# Fitting a minibinder to Lysobacter lysozyme

A proline stands out in one loop of the target, lysozyme from Lysobacter: side chains from the first, second and fourth helices of a 78-residue minibinder gather around it. Every structure and change in binding described here comes from computation, and none is measured in a laboratory.

Target sequence: MLLLAAGLIRPWEGVRYTPYVDPVGVLTVCYGSTKNVDPNRKYTKAECQARLDADMREADAAVRRCVAREMPDGVRAALISLTFNVGPKPVCVGSPGKFARAGDWPNTCKSLELYKYAGGRVYRGLVLRRADERRVCEQGLR

Starting binder: DDERELRELREYARKAQYGQASPDENRRAREIVREAKDRLKRDPELVRRFERAYEEGAGAPSRRARSFKRGLKRFLRQ

Structure prediction before any mutation:
Amino acid sequence: MLLLAAGLIRPWEGVRYTPYVDPVGVLTVCYGSTKNVDPNRKYTKAECQARLDADMREADAAVRRCVAREMPDGVRAALISLTFNVGPKPVCVGSPGKFARAGDWPNTCKSLELYKYAGGRVYRGLVLRRADERRVCEQGLR
Amino acid sequence: DDERELRELREYARKAQYGQASPDENRRAREIVREAKDRLKRDPELVRRFERAYEEGAGAPSRRARSFKRGLKRFLRQ
């Protein structure tokens, strides 16, 4: 399940092994990690993977908290990926969470497509990312 | 000008999303935001335009784009 979620996240987030300060002063490394970053060293592939794993577990904790029921691995992986990307609101108060709490997996997976907007605009990258997540979500229903 | 700055920020965000931004490009993006601070404090619409440019460049509200938006809010409070 976390392996499926990592496969969804890595291609869309990219990786930086050398810490950098972003345009607003946020020290960042790996797959967008900002916690406890040491600006004076290069991080290894294993360290970046460990940071991604920790962040996915945090997203999974929110998914489990807001959808307190068993779900197919693909559905859970897709919800983790969505939560990692946009935060816990879709799962906790949005349609994906509503359908998942009802056990309606087909509509859970379909509802991922709702999250293709930023600032009132559709983004092609979000459309494609949600499609990846939906594909994995639906594979979990077989 | 604002349009040039927005264009440069968008291009930076595109490259940064995939680890392709050079140190010079990173430095230039930081300068753009720093030099715009007073304008951004006075103009909420310009803030939304900066946030939009970053999101457009990144192609989505990625983790980096969310971090940029939170960080911009913090930066402007200082």

Each step makes a pair of replacements in the baseline, the best binder so far, so their separate effects can only be inferred. Residues belong to the binder unless assigned to the target.

## The proline loop and the fourth helix

Step 1. A21, in a loop, grazes target R16, while F68 in helix 4 rests on target P23 and V24. What do A21Y and F68K do?

Prediction: They are predicted to diminish binding greatly, and the baseline stays. No reliable bound arrangement emerges, perhaps because charged lysine is a poor partner for the nonpolar proline and valine.

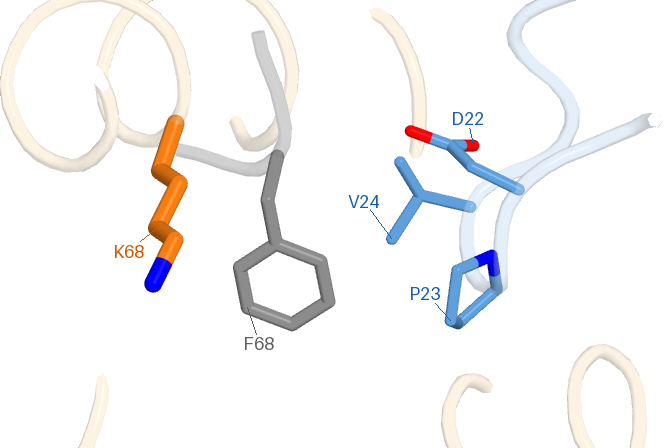
F68K overlaid on the earlier pose near target D22, P23 and V24, with the old side chain gray, the new orange and target residues blue. In every panel, a dashed line is a polar contact in that particular model; the text counts only contacts that most of the models share.

Step 2. In helix 4, R66 hydrogen-bonds to the target backbone at F84 and N85 and touches target V86; S67 skims target D22, V24, V26 and T34. What follows from R66E and S67W?

Prediction: Binding is expected to diminish. W67 settles against target G32 and T34, but E66 has no lasting contact. Glutamate cannot donate hydrogen bonds as arginine does, which may outweigh the added packing.

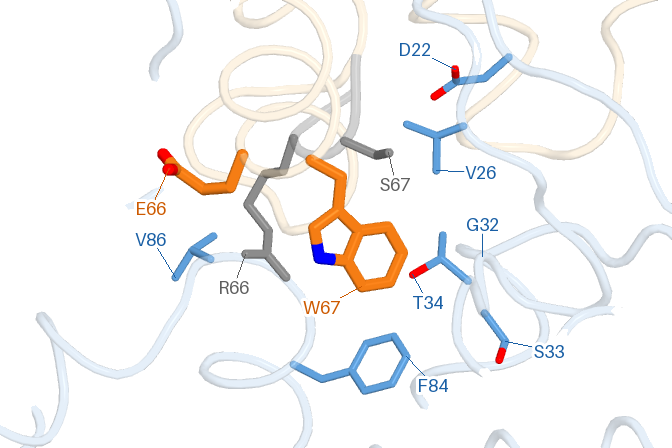
S67W and R66E with target G32, T34, F84 and V86.

Step 3. E55 in helix 3 brushes target A118 and Y123, and loop residue A60 lies against target L126. How do E55L and A60E fare?

Prediction: The pair is predicted to diminish binding, leaving the binder's placement uncertain. A larger, charged side chain may sit poorly beside the target's leucine.

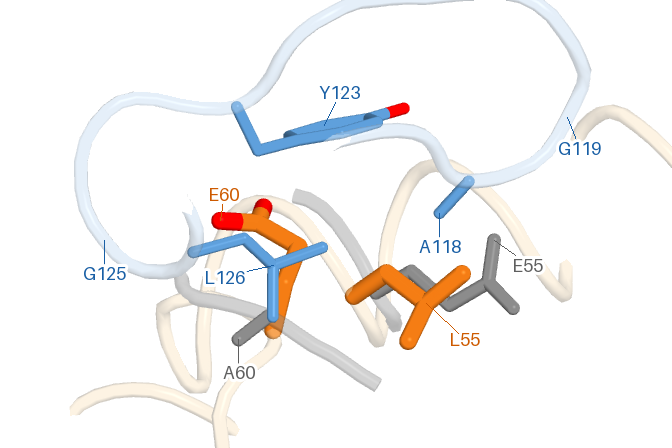
A60E and E55L with target A118, Y123 and L126.

Step 4. R64 in helix 4 hydrogen-bonds to target Y20 and the target backbone at E13 and C30, as R66 does at target F84 and N85. What about R64G with R66I?

Prediction: Diminished binding is the computed result, with no dependable pose. Neither newcomer has a side chain that hydrogen-bonds, and glycine may also loosen the helix.

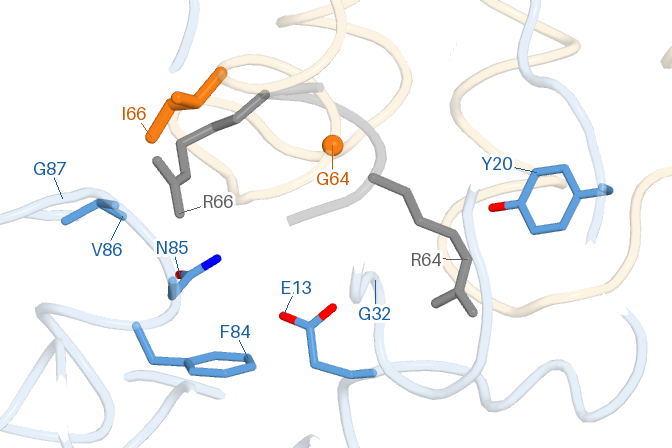
R64G and R66I with target E13, Y20, F84 and N85.

## The first two helices and the loop before helix 4

Step 5. Y12 in helix 1 leans on target P23, and S62, at the start of helix 4, just reaches target E13 and N85. What comes of Y12D and S62N?

Prediction: Binding is predicted to diminish sharply, and no convincing complex forms. Aromatic rings pack well on proline, and a short, charged aspartate probably cannot substitute.

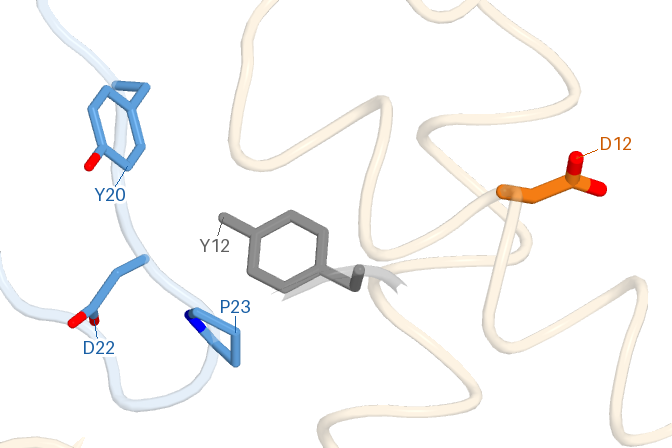
Y12D overlaid on the earlier pose near target Y20, D22 and P23.

Step 6. L9 in helix 1 has no steady partner on the target, whereas Y12 meets target P23. What is the effect of L9M and Y12L?

Prediction: They are expected to diminish binding, and the pose is unresolved. Leucine keeps the position nonpolar but may lack the flat face that suits proline.

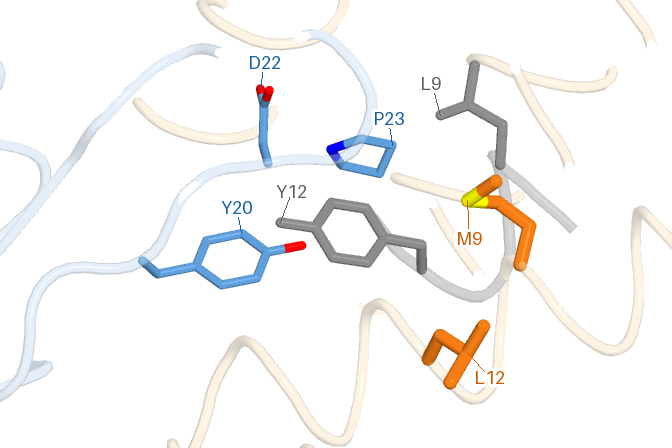
Y12L and L9M with target Y20, D22 and P23.

Step 7. A29 in helix 2 touches target P23. Loop residue P61 nestles against target A118 and L126, its backbone hydrogen-bonding to target N85. How does binding respond to A29H and P61M?

Prediction: It diminishes greatly in the model, with no trustworthy pose. Histidine may crowd the target's proline, or methionine may fit the binder's loop poorly.

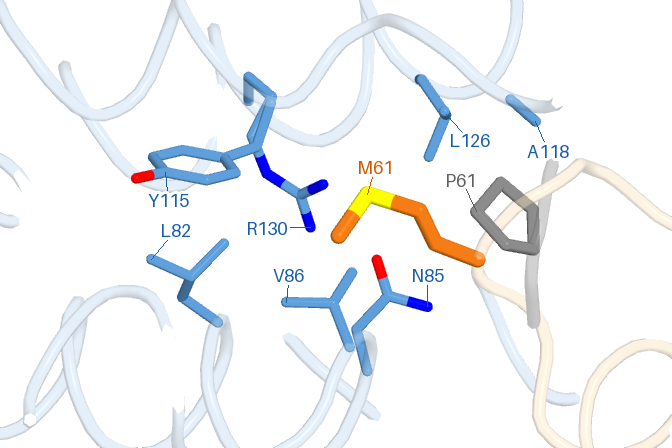
P61M overlaid on the earlier pose near target N85, A118 and L126.

Step 8. Q17 in helix 1 hydrogen-bonds to the backbone of target W12, and P61 contacts target N85, A118 and L126. What happens with Q17K and P61T?

Prediction: Together they are predicted to diminish binding. K17 only skims target W12, E13 and R16, while T61 keeps target N85 and L126 but loses target A118. Elsewhere, L9 and Y54 reach target P23, the A16 backbone bonds to target R16, and R30 leaves target V21. The gains apparently fail to repay the losses.

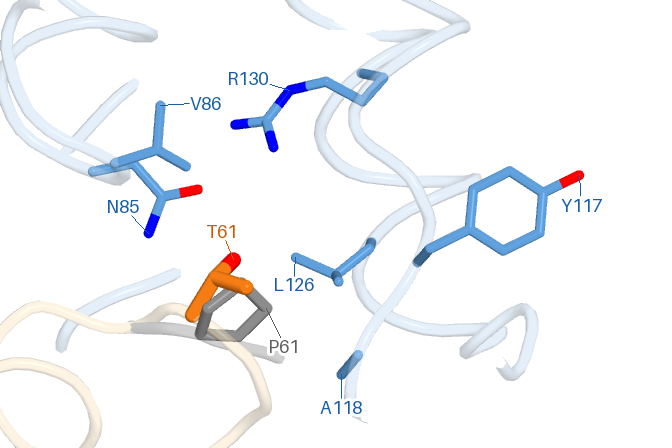
P61T with target N85, A118 and L126.

## The charged contacts and their neighbors

Step 9. V33 in helix 2 sits against target P23, and R64 hydrogen-bonds to target E13, Y20 and C30. What do V33I and R64Y bring?

Prediction: Modelled binding diminishes steeply, and the binder finds no clear position. A rigid tyrosine probably cannot reproduce arginine's spread of hydrogen bonds, which glycine could not supply either.

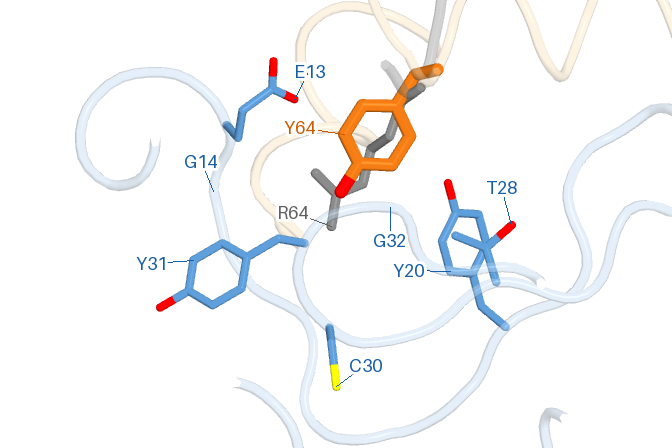
R64Y with target E13, Y20 and C30.

Step 10. N26 in helix 2 hydrogen-bonds to the backbone of target V21. E56 in helix 3 forms a salt bridge with target R121 and touches target Y123. Where do N26K and E56Q lead?

Prediction: They are expected to diminish binding severely, with no reliable pose. Glutamine lacks the charge for a salt bridge, and lysine may overshoot the short backbone bond.

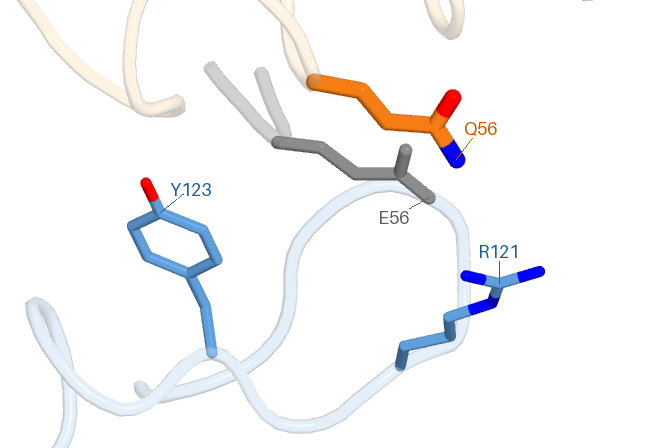
E56Q with target R121 and Y123.

Step 11. Y12 covers target P23, and A60 adjoins target L126. How do Y12N and A60V compare with the baseline?

Prediction: Greatly diminished binding is predicted, without a settled complex. Losing the ring is again a plausible cause, though branched valine could also strain the loop.

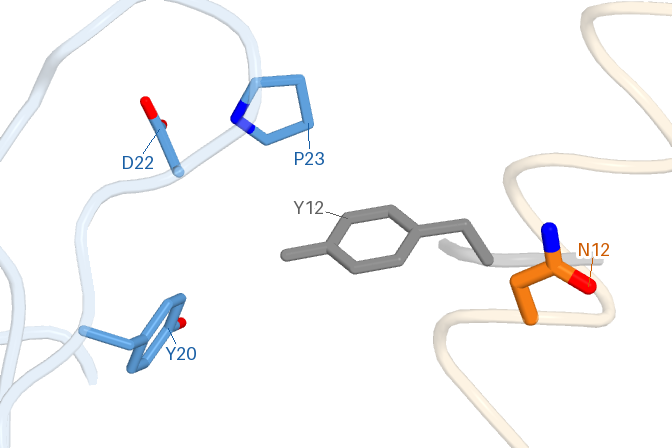
Y12N overlaid on the earlier pose near target Y20, D22 and P23.

Step 12. E56 engages target R121 and Y123. R63 in helix 4 forms a salt bridge with target D55, touches target G32 and F84, and bonds through its backbone to target E13. What results from E56D and R63W?

Prediction: This pair is predicted to diminish binding. D56 keeps its salt bridge and hydrogen-bonds to target Y123, but W63 retains only target G32. Losing the arginine's contacts seems the likelier cost.

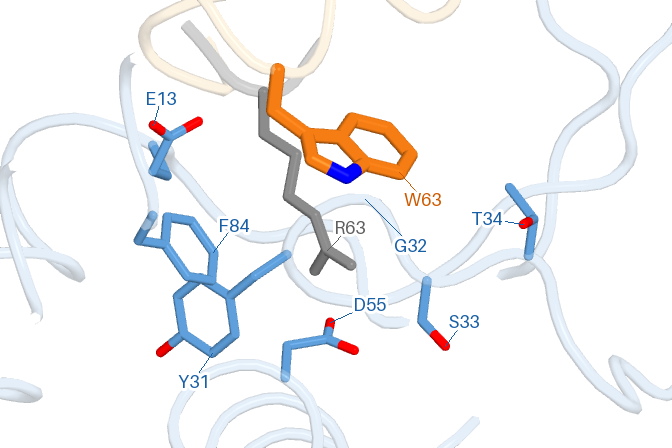
R63W with target E13, G32, D55 and F84.

## The binder's loops and the rim of the site

Step 13. Loop residue G19 lightly touches target V15 and R16, and F68 lies on target P23 and V24. What do G19A and F68Y change?

Prediction: Binding is expected to diminish greatly. With no dependable pose, contacts cannot explain why such small additions cost so much; tyrosine's hydroxyl may be unwelcome on this nonpolar patch.

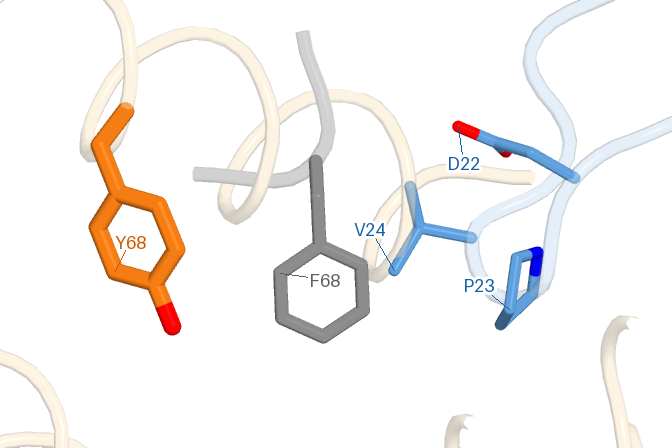
F68Y overlaid on the earlier pose near target D22, P23 and V24.

Step 14. R52 in helix 3 grazes target R121 and Y123, as G71 in helix 4 does target V24 and V26. How do R52E and G71I fare?

Prediction: They are predicted to diminish binding sharply, so the starting design is still the baseline. The placement is uncertain and the old contacts explain little, though isoleucine may need room that glycine does not.

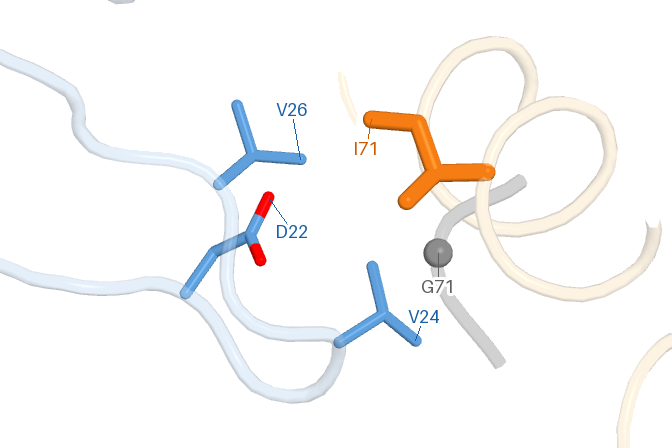
G71I with target D22, V24 and V26.

Step 15. D38 in helix 2 makes no lasting target contact, while P61 meets target N85, A118 and L126. What follows from D38P and P61N?

Prediction: The pair is predicted to boost binding, and both replacements enter the baseline. N61 trades the proline's contacts for a hydrogen bond to the backbone of target V86, and P38 still has no steady partner. Asparagine's short amide may suit this loop better than methionine or threonine, although P38 could act indirectly by reshaping its helix.

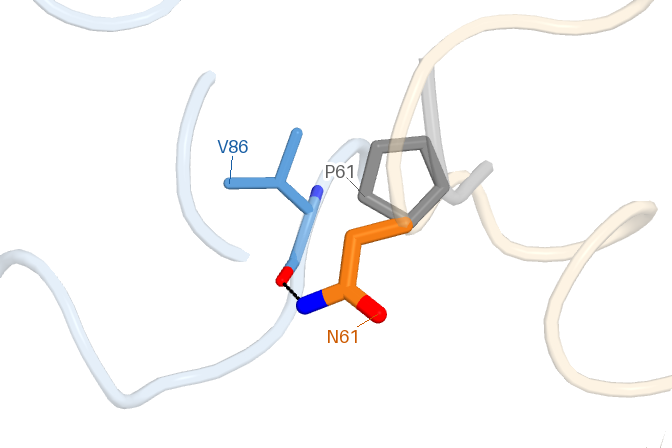
P61N near target V86, with the earlier binder overlaid on the new pose.

Step 16. In this baseline, G19 skims target G14, V15 and R16, and S62 just reaches target N85. What happens with G19Q and S62P?

Prediction: A boost in binding is computed, and both are carried forward. Q19 hydrogen-bonds to target Y20 and the target backbone at G14 and C30, and lies along target R16. P62 rests on target L126.

Nearby, N61 gains a hydrogen bond to target E13. A60 leaves target A118 for target G125, and its backbone bonds to target R129, while Q17 loses its bonds to target W12 and E13. Glutamine probably reaches polar groups that glycine and alanine cannot, and proline may steady the start of helix 4.

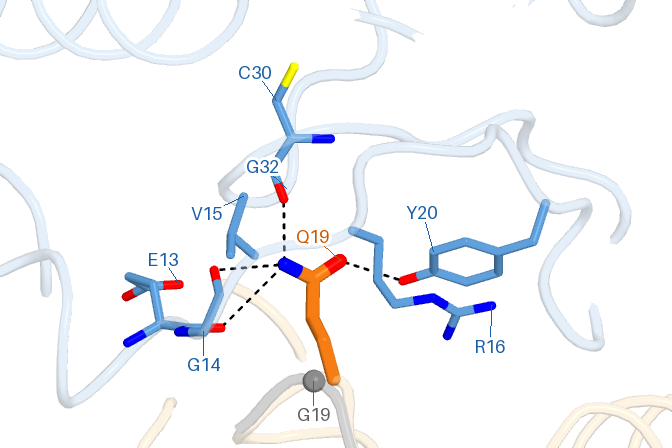
G19Q with target G14, R16, Y20 and C30.

Step 17. R30 in helix 2 stretches across target V21, D22 and P23, and F68 now rests on target V24. What do R30P and F68Q do?

Prediction: They are expected to diminish binding greatly, and the baseline stays. No credible pose emerges. Proline may distort helix 2 where it meets the target, while glutamine puts a polar group beside the target's valine.

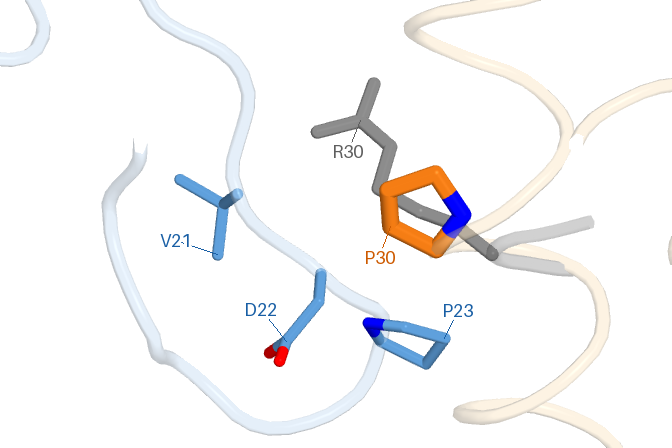
R30P with target V21, D22 and P23.

## The whole interface

The best design overall comes from step 16. It carries G19Q, D38P, P61N and S62P, which together are predicted to boost binding greatly over the start, with a confidently modelled interface.

Final binder: DDERELRELREYARKAQYQQASPDENRRAREIVREAKPRLKRDPELVRRFERAYEEGAGANPRRARSFKRGLKRFLRQ

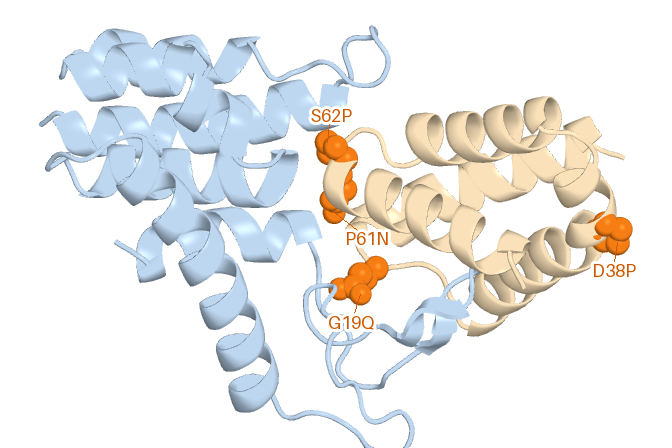
The final complex, with the target pale blue, the binder pale orange and side chains that differ from the start as orange spheres.

The predictions favor a binder that covers target P23 and V24 with nonpolar surfaces: aromatic Y12 and F68, small A29, and L72. R30 lies along the same stretch, and N26 hydrogen-bonds to its backbone. They also favor arginines in helix 4, with R63 pairing with target D55, R64 with target E13, and R66 bonding to the backbone of target N85.

In the loops, the preferred design has amides at positions 19 and 61 to reach the target's polar groups, a small alanine at 60, and a proline just beyond at 62, against target L126. P38 accompanies these without a steady contact of its own.

The predictions argue against removing the helix 4 arginines, losing the ring at 12, adding polarity at 68, neutralizing 56, putting proline at 30, or enlarging 29, 60 or 71. Each of these cautions rests on paired replacements, so the best supported are those that recur with different partners, especially at 12 and 68.